Mutating a nanobody against an Arenimonas DUF4129 protein

The target, a DUF4129 domain-containing protein from Arenimonas (possibly just one domain of it): MRGRPKPRDPLEAAWLAFTRRLRRAGLAKRPAEPPLSFGERLSALLPDQADPLRSLSQRYASWRYAPGQMSLDDKARLIAELRAYRPTAARARSGE

The starting binder, a 126-residue nanobody: QVQLVESGGGLVQAGDSLRLSCAASGRTSSIFAVAWFRQAPGKEREFVAAITWFSGITYYADSVRGRFTISKDNAKNTVNLRMNSLKSEDTAIYYCAATESYDIEEAERPDGYDYWGQGTQVTVSS

Backbone model:
């Protein structure tokens, strides 16, 4: 029996949750779009948020290609920052 | 330990702009986020804006969104609050605060912050 899928790495889970929040705000990641391309596209759409969006996407992409190069502390910080990002959360919630 | 020193407060007229600075020193690599809070006479300390130290993710209270901008100068370890279109309701002592906690859901609460500056007075006259 193909059993239960392995638990996702926490950083991947944080990235996926981040992309879902952006999708709900109308800024969907395309299915085959690499994280770097997504980050650059977001930066063009939200120029006042370009620095954090580039930082998050570049660091995530680096982890995907070379996960052993990221320290545990850098990983925890990136997870926290992905969770912290809200794409115009006030507009995404009606009445804000 | 981290030390924070605010500067840039003063007396201005409604509609004016003002820039506050918060200089951080000590173990600044341990900082996760820096925030500005303010306290008007007779009121509780309220959240104004926050920025994450590493990536620069920003948050704003609804009352200042669109008027205030928080930013970080990495070269100077300084967090700035540019305040445009000031109103008399913005009159307060402004405090800079820093946290090492990764719990961003506490970032708008004063008790989520371990280090505080002494405050700088901003007075907006009509």
């Amino acid at each position: 029996m193909r059993g239960r899928p392995k638990p996702r790495d926490p950083l991947e889970a944080a990235w996926l949750a981040f992309t879902r929040r952006l999708r709900r705000a109308g800024l969907a990641k395309r299915p085959a779009e690499p994280p770097l391309s997504f980050g650059e596209r977001l930066s063009a759409l939200l120029p006042d948020q370009a620095d954090p969006l580039r930082s998050l996407s570049q660091r995530y992409a680096s982890w995907r290609y070379a996960p052993g190069q990221m320290s545990l502390d850098d990983k925890a910080r990136l997870i926290a920052e992905l969770r912290a990002y809200r794409p115009t959360a006030a507009r995404a919630r009606s009445g804000e | 330990q981290v030390q924070l020193v605010e500067s840039g407060g003063g007396l201005v007229q409604a509609g004016d702009s003002l820039r506050l600075s918060c200089a951080a020193s000590g173990r600044t690599s341990s900082i996760f986020a820096v925030a500005w809070f303010r306290q008007a006479p007779g009121k509780e300390r309220e959240f104004v804006a926050a920025i994450t130290w590493f990536s620069g993710i920003t948050y704003y209270a609804d009352s200042v969104r669109g008027r205030f901008t928080i930013s970080k100068d990495n070269a100077k370890n300084t967090v700035n609050l540019r305040m445009n279109s000031l109103k008399s309701e913005d009159t307060a002592i402004y405090y800079c605060a820093a946290t090492e906690s990764y719990d961003i859901e506490e970032a708008e609460r004063p008790d989520g912050y371990d280090y505080w500056g002494q405050g700088t007075q901003v007075t907006v006259s009509s």

The site is mostly helical. It includes the target's charged D73, R77 and E81, the small A76, A80 and A84, the loop residue Y85, and a stretch from D51 to R59. Numbering runs sequentially along each chain, without an antibody scheme. Every structure and outcome here is a computer prediction, untested in the laboratory.

Each trial mutates the parent, meaning the best design so far. Mutations are always in the binder, and the residues they contact are the target's.

Trial 1. Q: The binder's S29, in CDR1, only grazes R77, while Y102, in CDR3, hydrogen-bonds to D73 and rests against A76, R77 and A80. Do S29D and Y102R make it stickier? A: No, it is predicted to be about equally sticky, so the parent stays. R102 forms a salt bridge with D73 but leaves A76 and brings its positive charge near R77, effects that may cancel. The binder's D29 and I31 gain backbone hydrogen bonds to R77, while its S55 loses the bond to the target's S55.

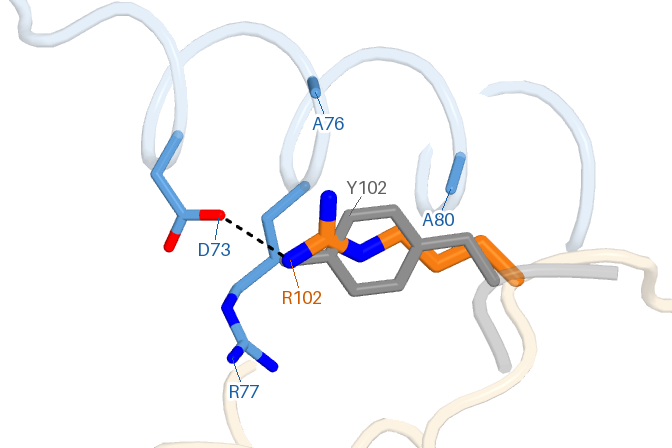
Y102R beside the target's D73, A76, R77 and A80, with the old side chain gray, the new one orange and target residues blue. Dashes in these pictures mark polar contacts in a single prediction; the description keeps to bonds found in a majority of the models.

Trial 2. Q: F32, in CDR1, lies against R77, A80 and E81, and I104, in CDR3, touches A84. Which label fits F32M with I104Q: beneficial, detrimental or neutral? A: Strongly detrimental, by prediction. The variant cannot be placed reliably on the target. Losing the flat ring or putting a polar amide beside alanine could each be responsible.

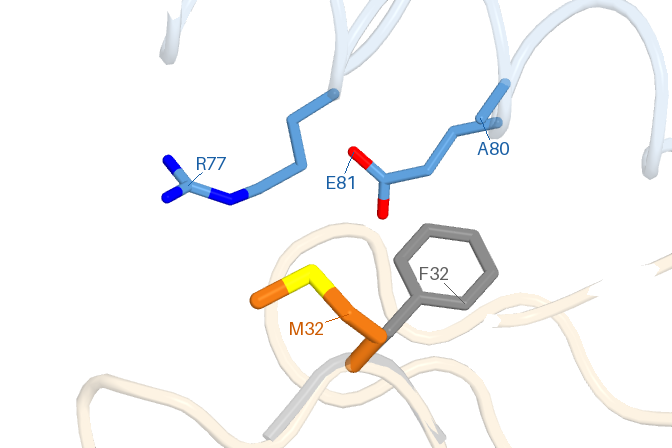
F32M overlaid on the parent's pose, near the target's R77, A80 and E81.

Trial 3. Q: Would I104V alone, shortening that side chain next to A84, make the binder better? A: Probably not; the prediction looks unchanged, and I104 stays. Valine still reaches A84, so isoleucine's extra carbon seems dispensable.

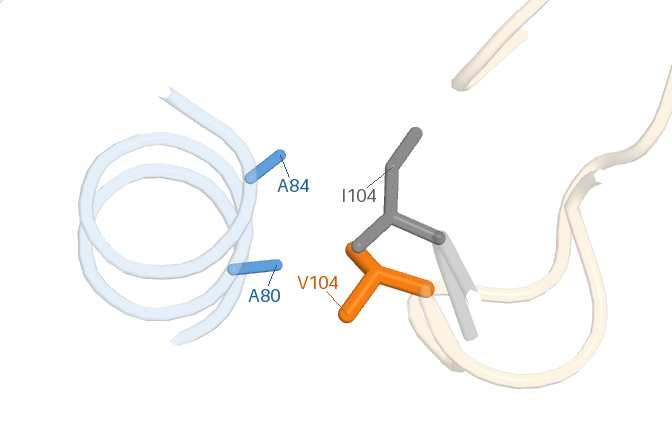
I104V with the target's A80 and A84.

Trial 4. Q: Y102 bonds to D73 and covers A76, R77 and A80. How does Y102W affect recognition of the target? A: Predicted recognition suffers badly, and no trustworthy binding pose emerges. Tryptophan is bulkier and lacks the hydroxyl, so it probably cannot match tyrosine's fit along the helix while reaching D73.

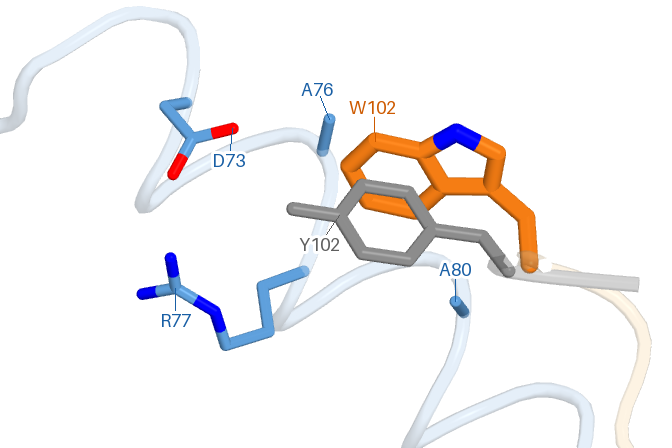
Y102W overlaid on the parent's pose, by the target's D73, A76, R77 and A80.

Trial 5. Q: Imagine replacing that same tyrosine through Y102P. How would affinity compare with the parent's? A: Predicted affinity is lower, and the binder's placement becomes uncertain. Proline is too short to stand in for the ring, offers D73 no hydrogen bond, and may also constrain CDR3.

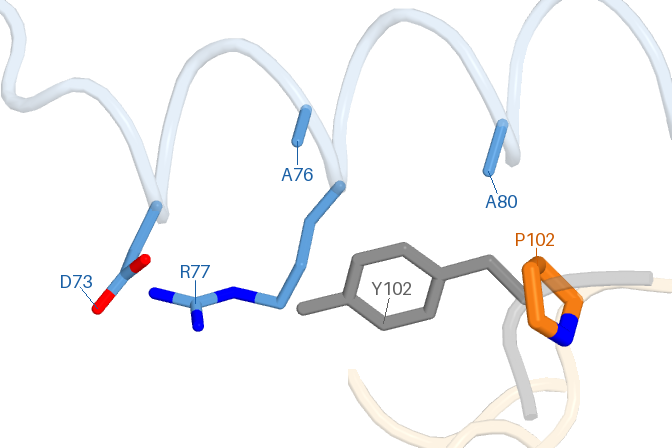
Y102P with the target's D73, A76, R77 and A80.

Trial 6. Q: I57, in CDR2, nestles against E81, A84 and Y85. Does I57K make the binder stickier? A: No, it is predicted to be much less sticky, with no dependable pose. The nearby E81 might seem to invite lysine, but this spot is largely nonpolar, and burying a charge there is likely costly.

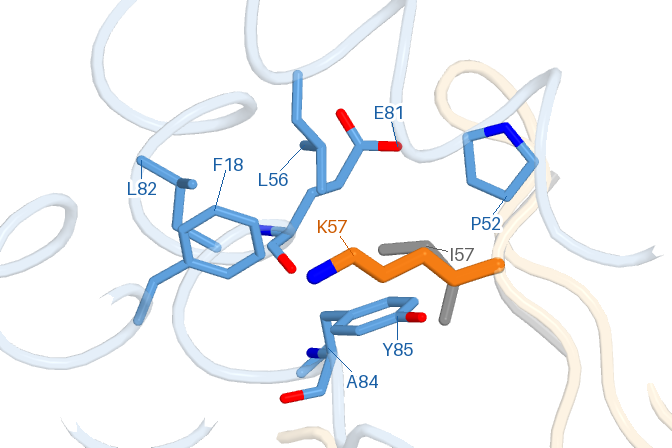
I57K overlaid on the parent's pose, among target residues including P52, E81, A84 and Y85.

Trial 7. Q: Is I57M, at the same spot beside E81, A84 and Y85, beneficial, detrimental or neutral? A: Neutral in the prediction, so I57 stays. Methionine keeps those contacts and adds P52, while the binder's S55 loses its hydrogen bonds to the target's S55 and R59. A nonpolar side chain of about isoleucine's size appears acceptable.

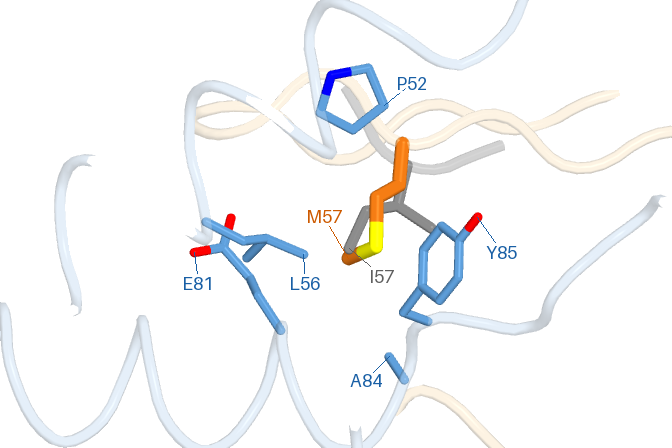
I57M with the target's P52, L56, E81, A84 and Y85.

Trial 8. Q: F54, in CDR2, leans on R77. Would F54W make the binder better? A: Probably not; the prediction looks worse, and the docking is uncertain. Tryptophan often stacks well on arginine, but here the larger ring may simply lack room.

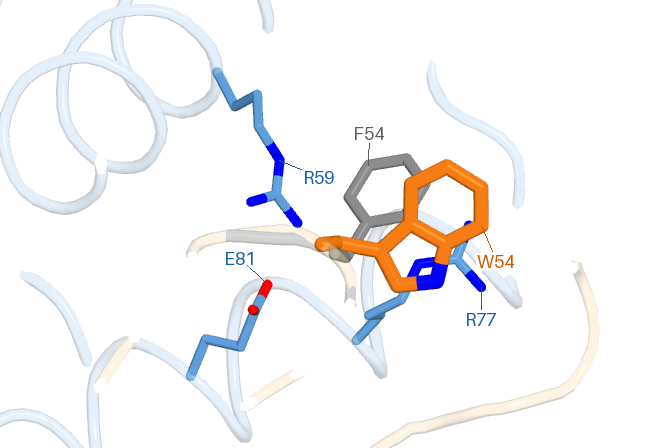
F54W with the target's R59, R77 and E81.

Trial 9. Q: The binder's Y59, in CDR2, touches A84 and hydrogen-bonds to its backbone, while Y102 spans D73, A76, R77 and A80. What do Y59L and Y102W do to recognition? A: Recognition is predicted to suffer, with no clear pose. Y102W is already damaging alone, so this says little about leucine at 59.

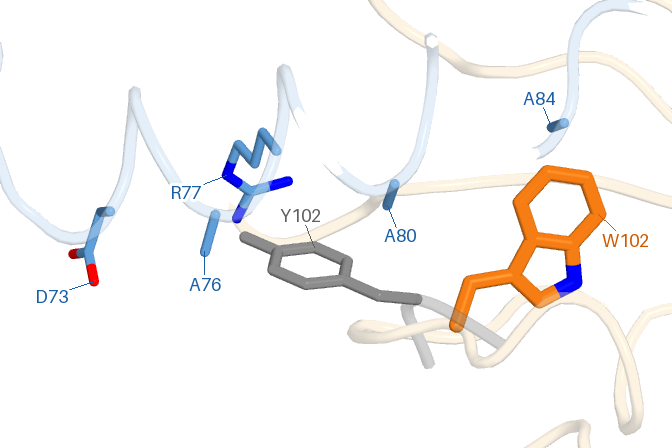
Y102W with the target's D73, A76, R77, A80 and A84.

Trial 10. Q: The binder's S55, in CDR2, hydrogen-bonds to the target's S55, R59 and E81, also holding E81 through its backbone. How would affinity compare after S55P? A: Predicted affinity is far lower, and the complex has no reliable arrangement. Proline has neither a hydroxyl nor a backbone NH, so it probably dismantles the grip on E81.

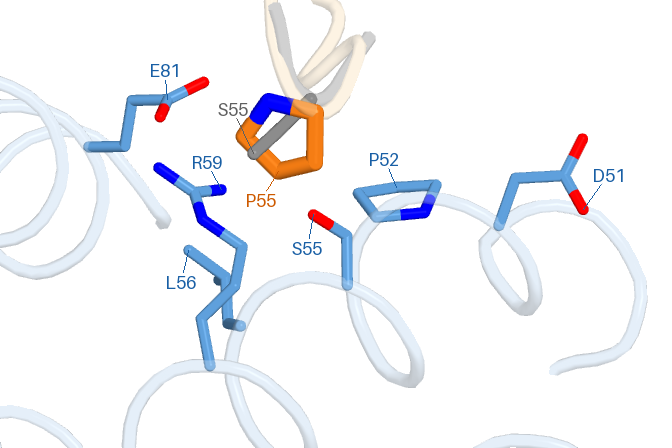
S55P overlaid on the parent's pose, near target residues including S55, R59 and E81.

Trial 11. Q: F32 covers R77, A80 and E81, and F54 also meets R77. Do F32V and F54Y make the binder stickier? A: No, much less sticky by prediction, and the pose is unresolved. Valine may leave a gap at 32, or tyrosine may crowd 54; the pair cannot tell us which matters.

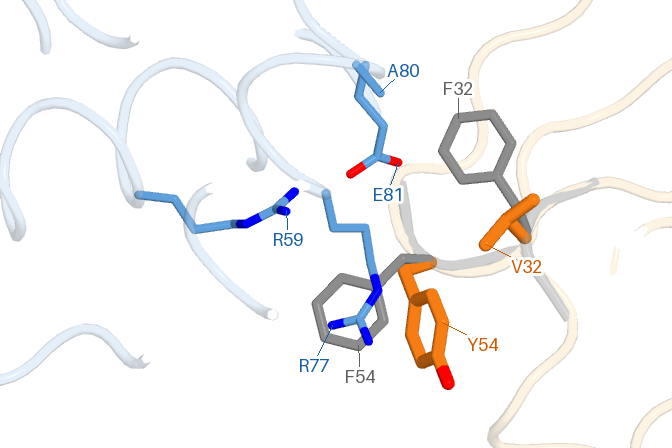
F32V and F54Y overlaid on the parent's pose, by the target's R59, R77, A80 and E81.

Trial 12. Q: Alongside F32 on R77, A80 and E81, the binder's T52 in CDR2 hydrogen-bonds to E81. Which label fits F32E with T52Y? A: The computed effect is strongly detrimental, leaving no credible pose. Glutamate could pair with R77 but could also repel E81, and tyrosine may be too large for threonine's place. Either might explain the loss.

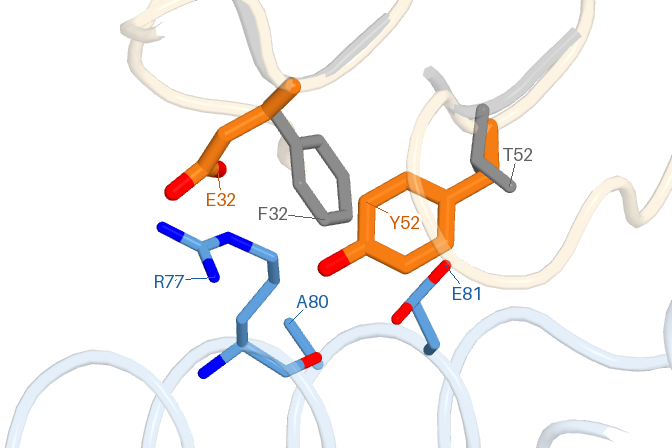
F32E and T52Y overlaid on the parent's pose, by the target's R77, A80 and E81.

Trial 13. Q: G56, in CDR2, just brushes P52. Would G56L make the binder better? A: Probably, yes; the prediction improves, and this variant becomes the parent. The new leucine rests against D51, plausibly using space that glycine leaves empty. The binder's S29 and I31 gain backbone hydrogen bonds to R77. Its S55 sits closer against E81 but gives up bonds to the target's S55 and R59, which therefore seem expendable.

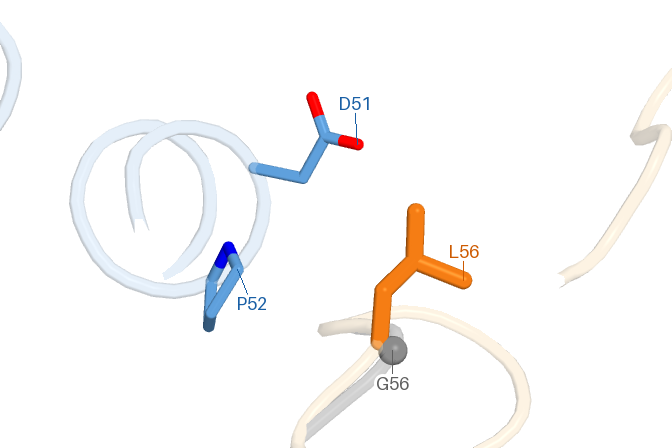
G56L with the target's D51 and P52.

Trial 14. Q: In the new parent, the binder's S55 holds E81 through side chain and backbone, and Y102 still spans D73, A76, R77 and A80. How do S55G and Y102W affect recognition? A: Predicted recognition suffers severely, with no settled pose. Glycine removes the hydroxyl that bonds to E81, but the tryptophan could account for the drop by itself.

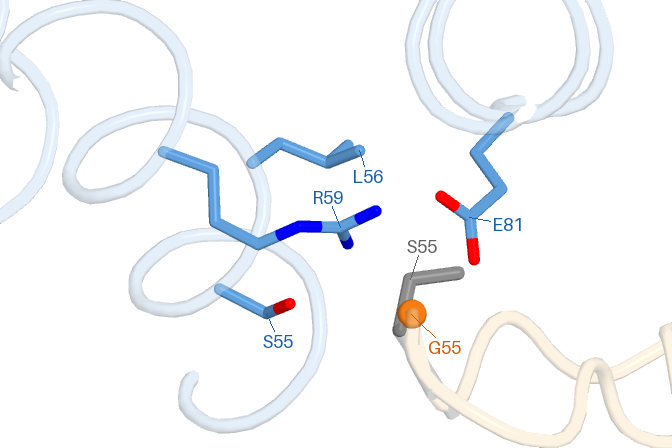
S55G overlaid on the parent's pose, near the target's S55, L56, R59 and E81.

Trial 15. Q: I57 still contacts E81, A84 and Y85. Imagine the parent with only I57V changed: how would affinity compare? A: Expected affinity is far lower, and the binder cannot be positioned with confidence. Since methionine is tolerated and lysine is not, this spot seems to need both nonpolar character and enough reach. The same trimming is harmless at 104.

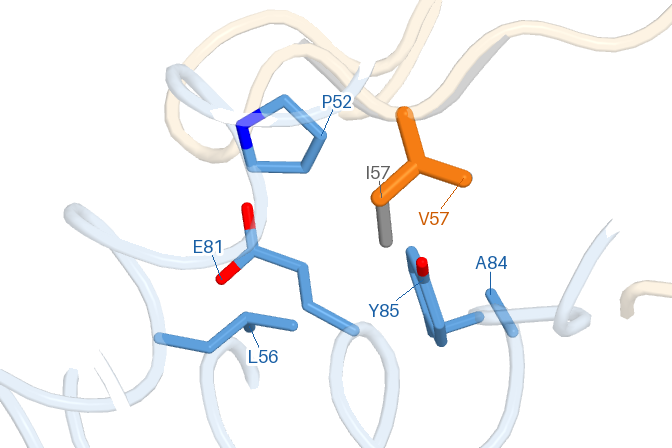
I57V overlaid on the parent's pose, near the target's P52, L56, E81, A84 and Y85.

Trial 16. Q: The binder's Y59 touches A84 and bonds to its backbone, and Y102 bonds to D73 while covering A76, R77 and A80. Do Y59G and Y102I make it stickier? A: No, it is predicted to be far less sticky. G59 makes no consistent contact, and I102 reaches only A76. Both ends of this helical stretch lose coverage, a likely cause, though the share of each mutation is unknown.

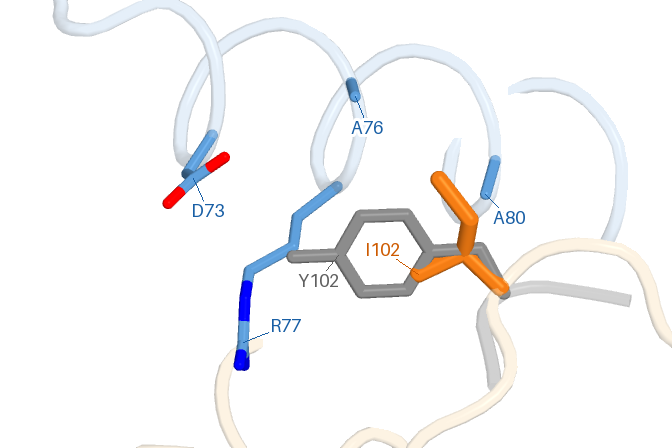
Y102I with the target's D73, A76, R77 and A80.

Trial 17. Q: F54 rests on R77. Is F54V beneficial, detrimental or neutral? A: Strongly beneficial, by prediction, and it is carried into the parent. Valine touches R77 just as phenylalanine does, so the contacts do not explain the gain. Given the poorer result with tryptophan, one reasonable inference is that a compact side chain lets CDR2 settle more comfortably.

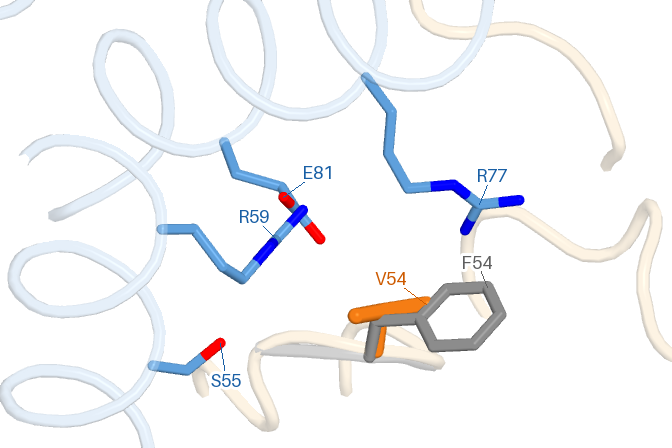
F54V with the target's S55, R59, R77 and E81.

Trial 18. Q: I31, in CDR1, hydrogen-bonds to R77 through its backbone. Would I31E make the binder better? A: Probably not; the prediction looks much worse and yields no convincing pose. Glutamate could in principle keep that backbone bond and attract R77, so the contact offers no explanation. Perhaps isoleucine helps to shape the loop.

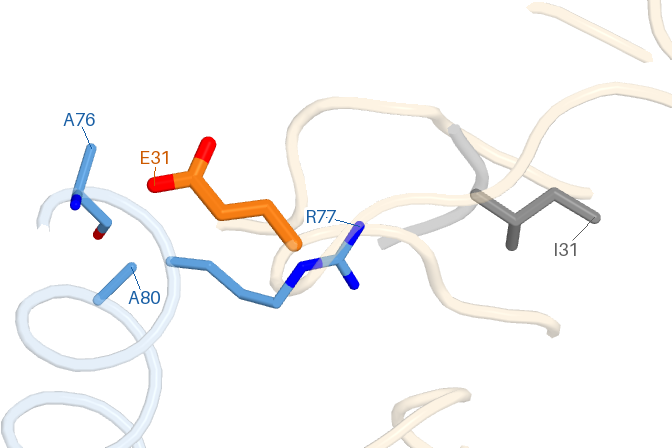
I31E overlaid on the parent's pose, by the target's A76, R77 and A80.

Trial 19. Q: The binder's L56 touches D51, while its Y59 bonds to the backbone of A84 and now lies against both A84 and R86. What do L56V and Y59F do to recognition? A: Predicted recognition improves, and both mutations are kept. V56 still meets D51. F59 stays on A84 without the hydrogen bond or the R86 contact, so those appear unnecessary. No new contact explains the gain, and neither mutation can be credited separately.

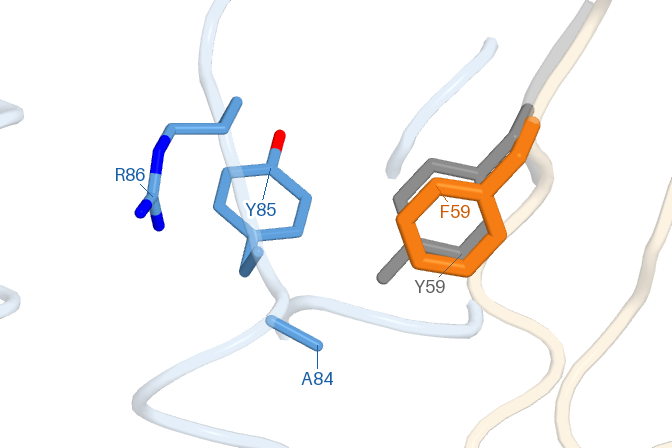
Y59F with the target's A84, Y85 and R86.

The best design overall comes from trial 19 and differs from the start by F54V, G56V and Y59F. It is predicted to be far better than the starting nanobody, with a confidently modelled interface.

Its sequence: QVQLVESGGGLVQAGDSLRLSCAASGRTSSIFAVAWFRQAPGKEREFVAAITWVSVITFYADSVRGRFTISKDNAKNTVNLRMNSLKSEDTAIYYCAATESYDIEEAERPDGYDYWGQGTQVTVSS

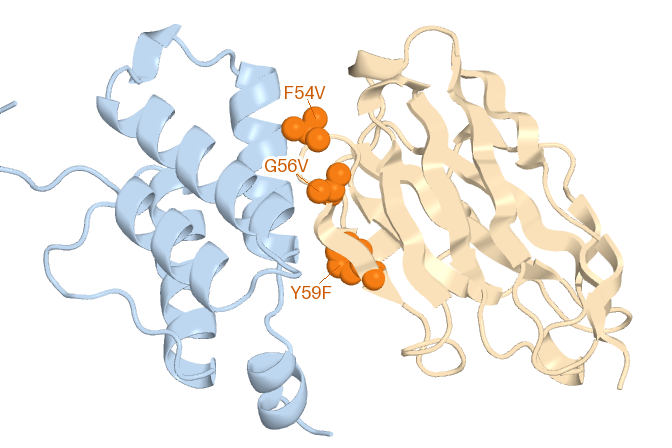
The whole final complex, with the target pale blue, the binder pale orange and side chains that differ from the start as orange spheres.

What does this target want from a binder? The predictions favor close, mostly uncharged coverage of the helical face from D73 to A84, with a few well-placed hydrogen bonds. The binder's Y102 supplies both, bonding to D73 while covering A76, R77 and A80; arginine is tolerated there in a paired change, but offers no evident gain. F32 lies across R77, A80 and E81, and every variant replacing it fares badly, though always with a second mutation present. The backbones of the binder's S29 and I31 hold R77, and its S55 grips E81.

Elsewhere, the predictions favor nonpolar side chains of carefully matched size: compact valine at binder position 54 against R77, valine or leucine at 56 against D51, isoleucine or methionine at 57 against E81 and Y85, and isoleucine or valine at 104 against A84. At 59, phenylalanine covers A84 without needing a hydroxyl.

They disfavor tryptophan at 54 or 102, proline at 55 or 102, and shortening 57 to valine. They also disfavor lysine at 57 and glutamate at 31, even though each has an oppositely charged target residue nearby.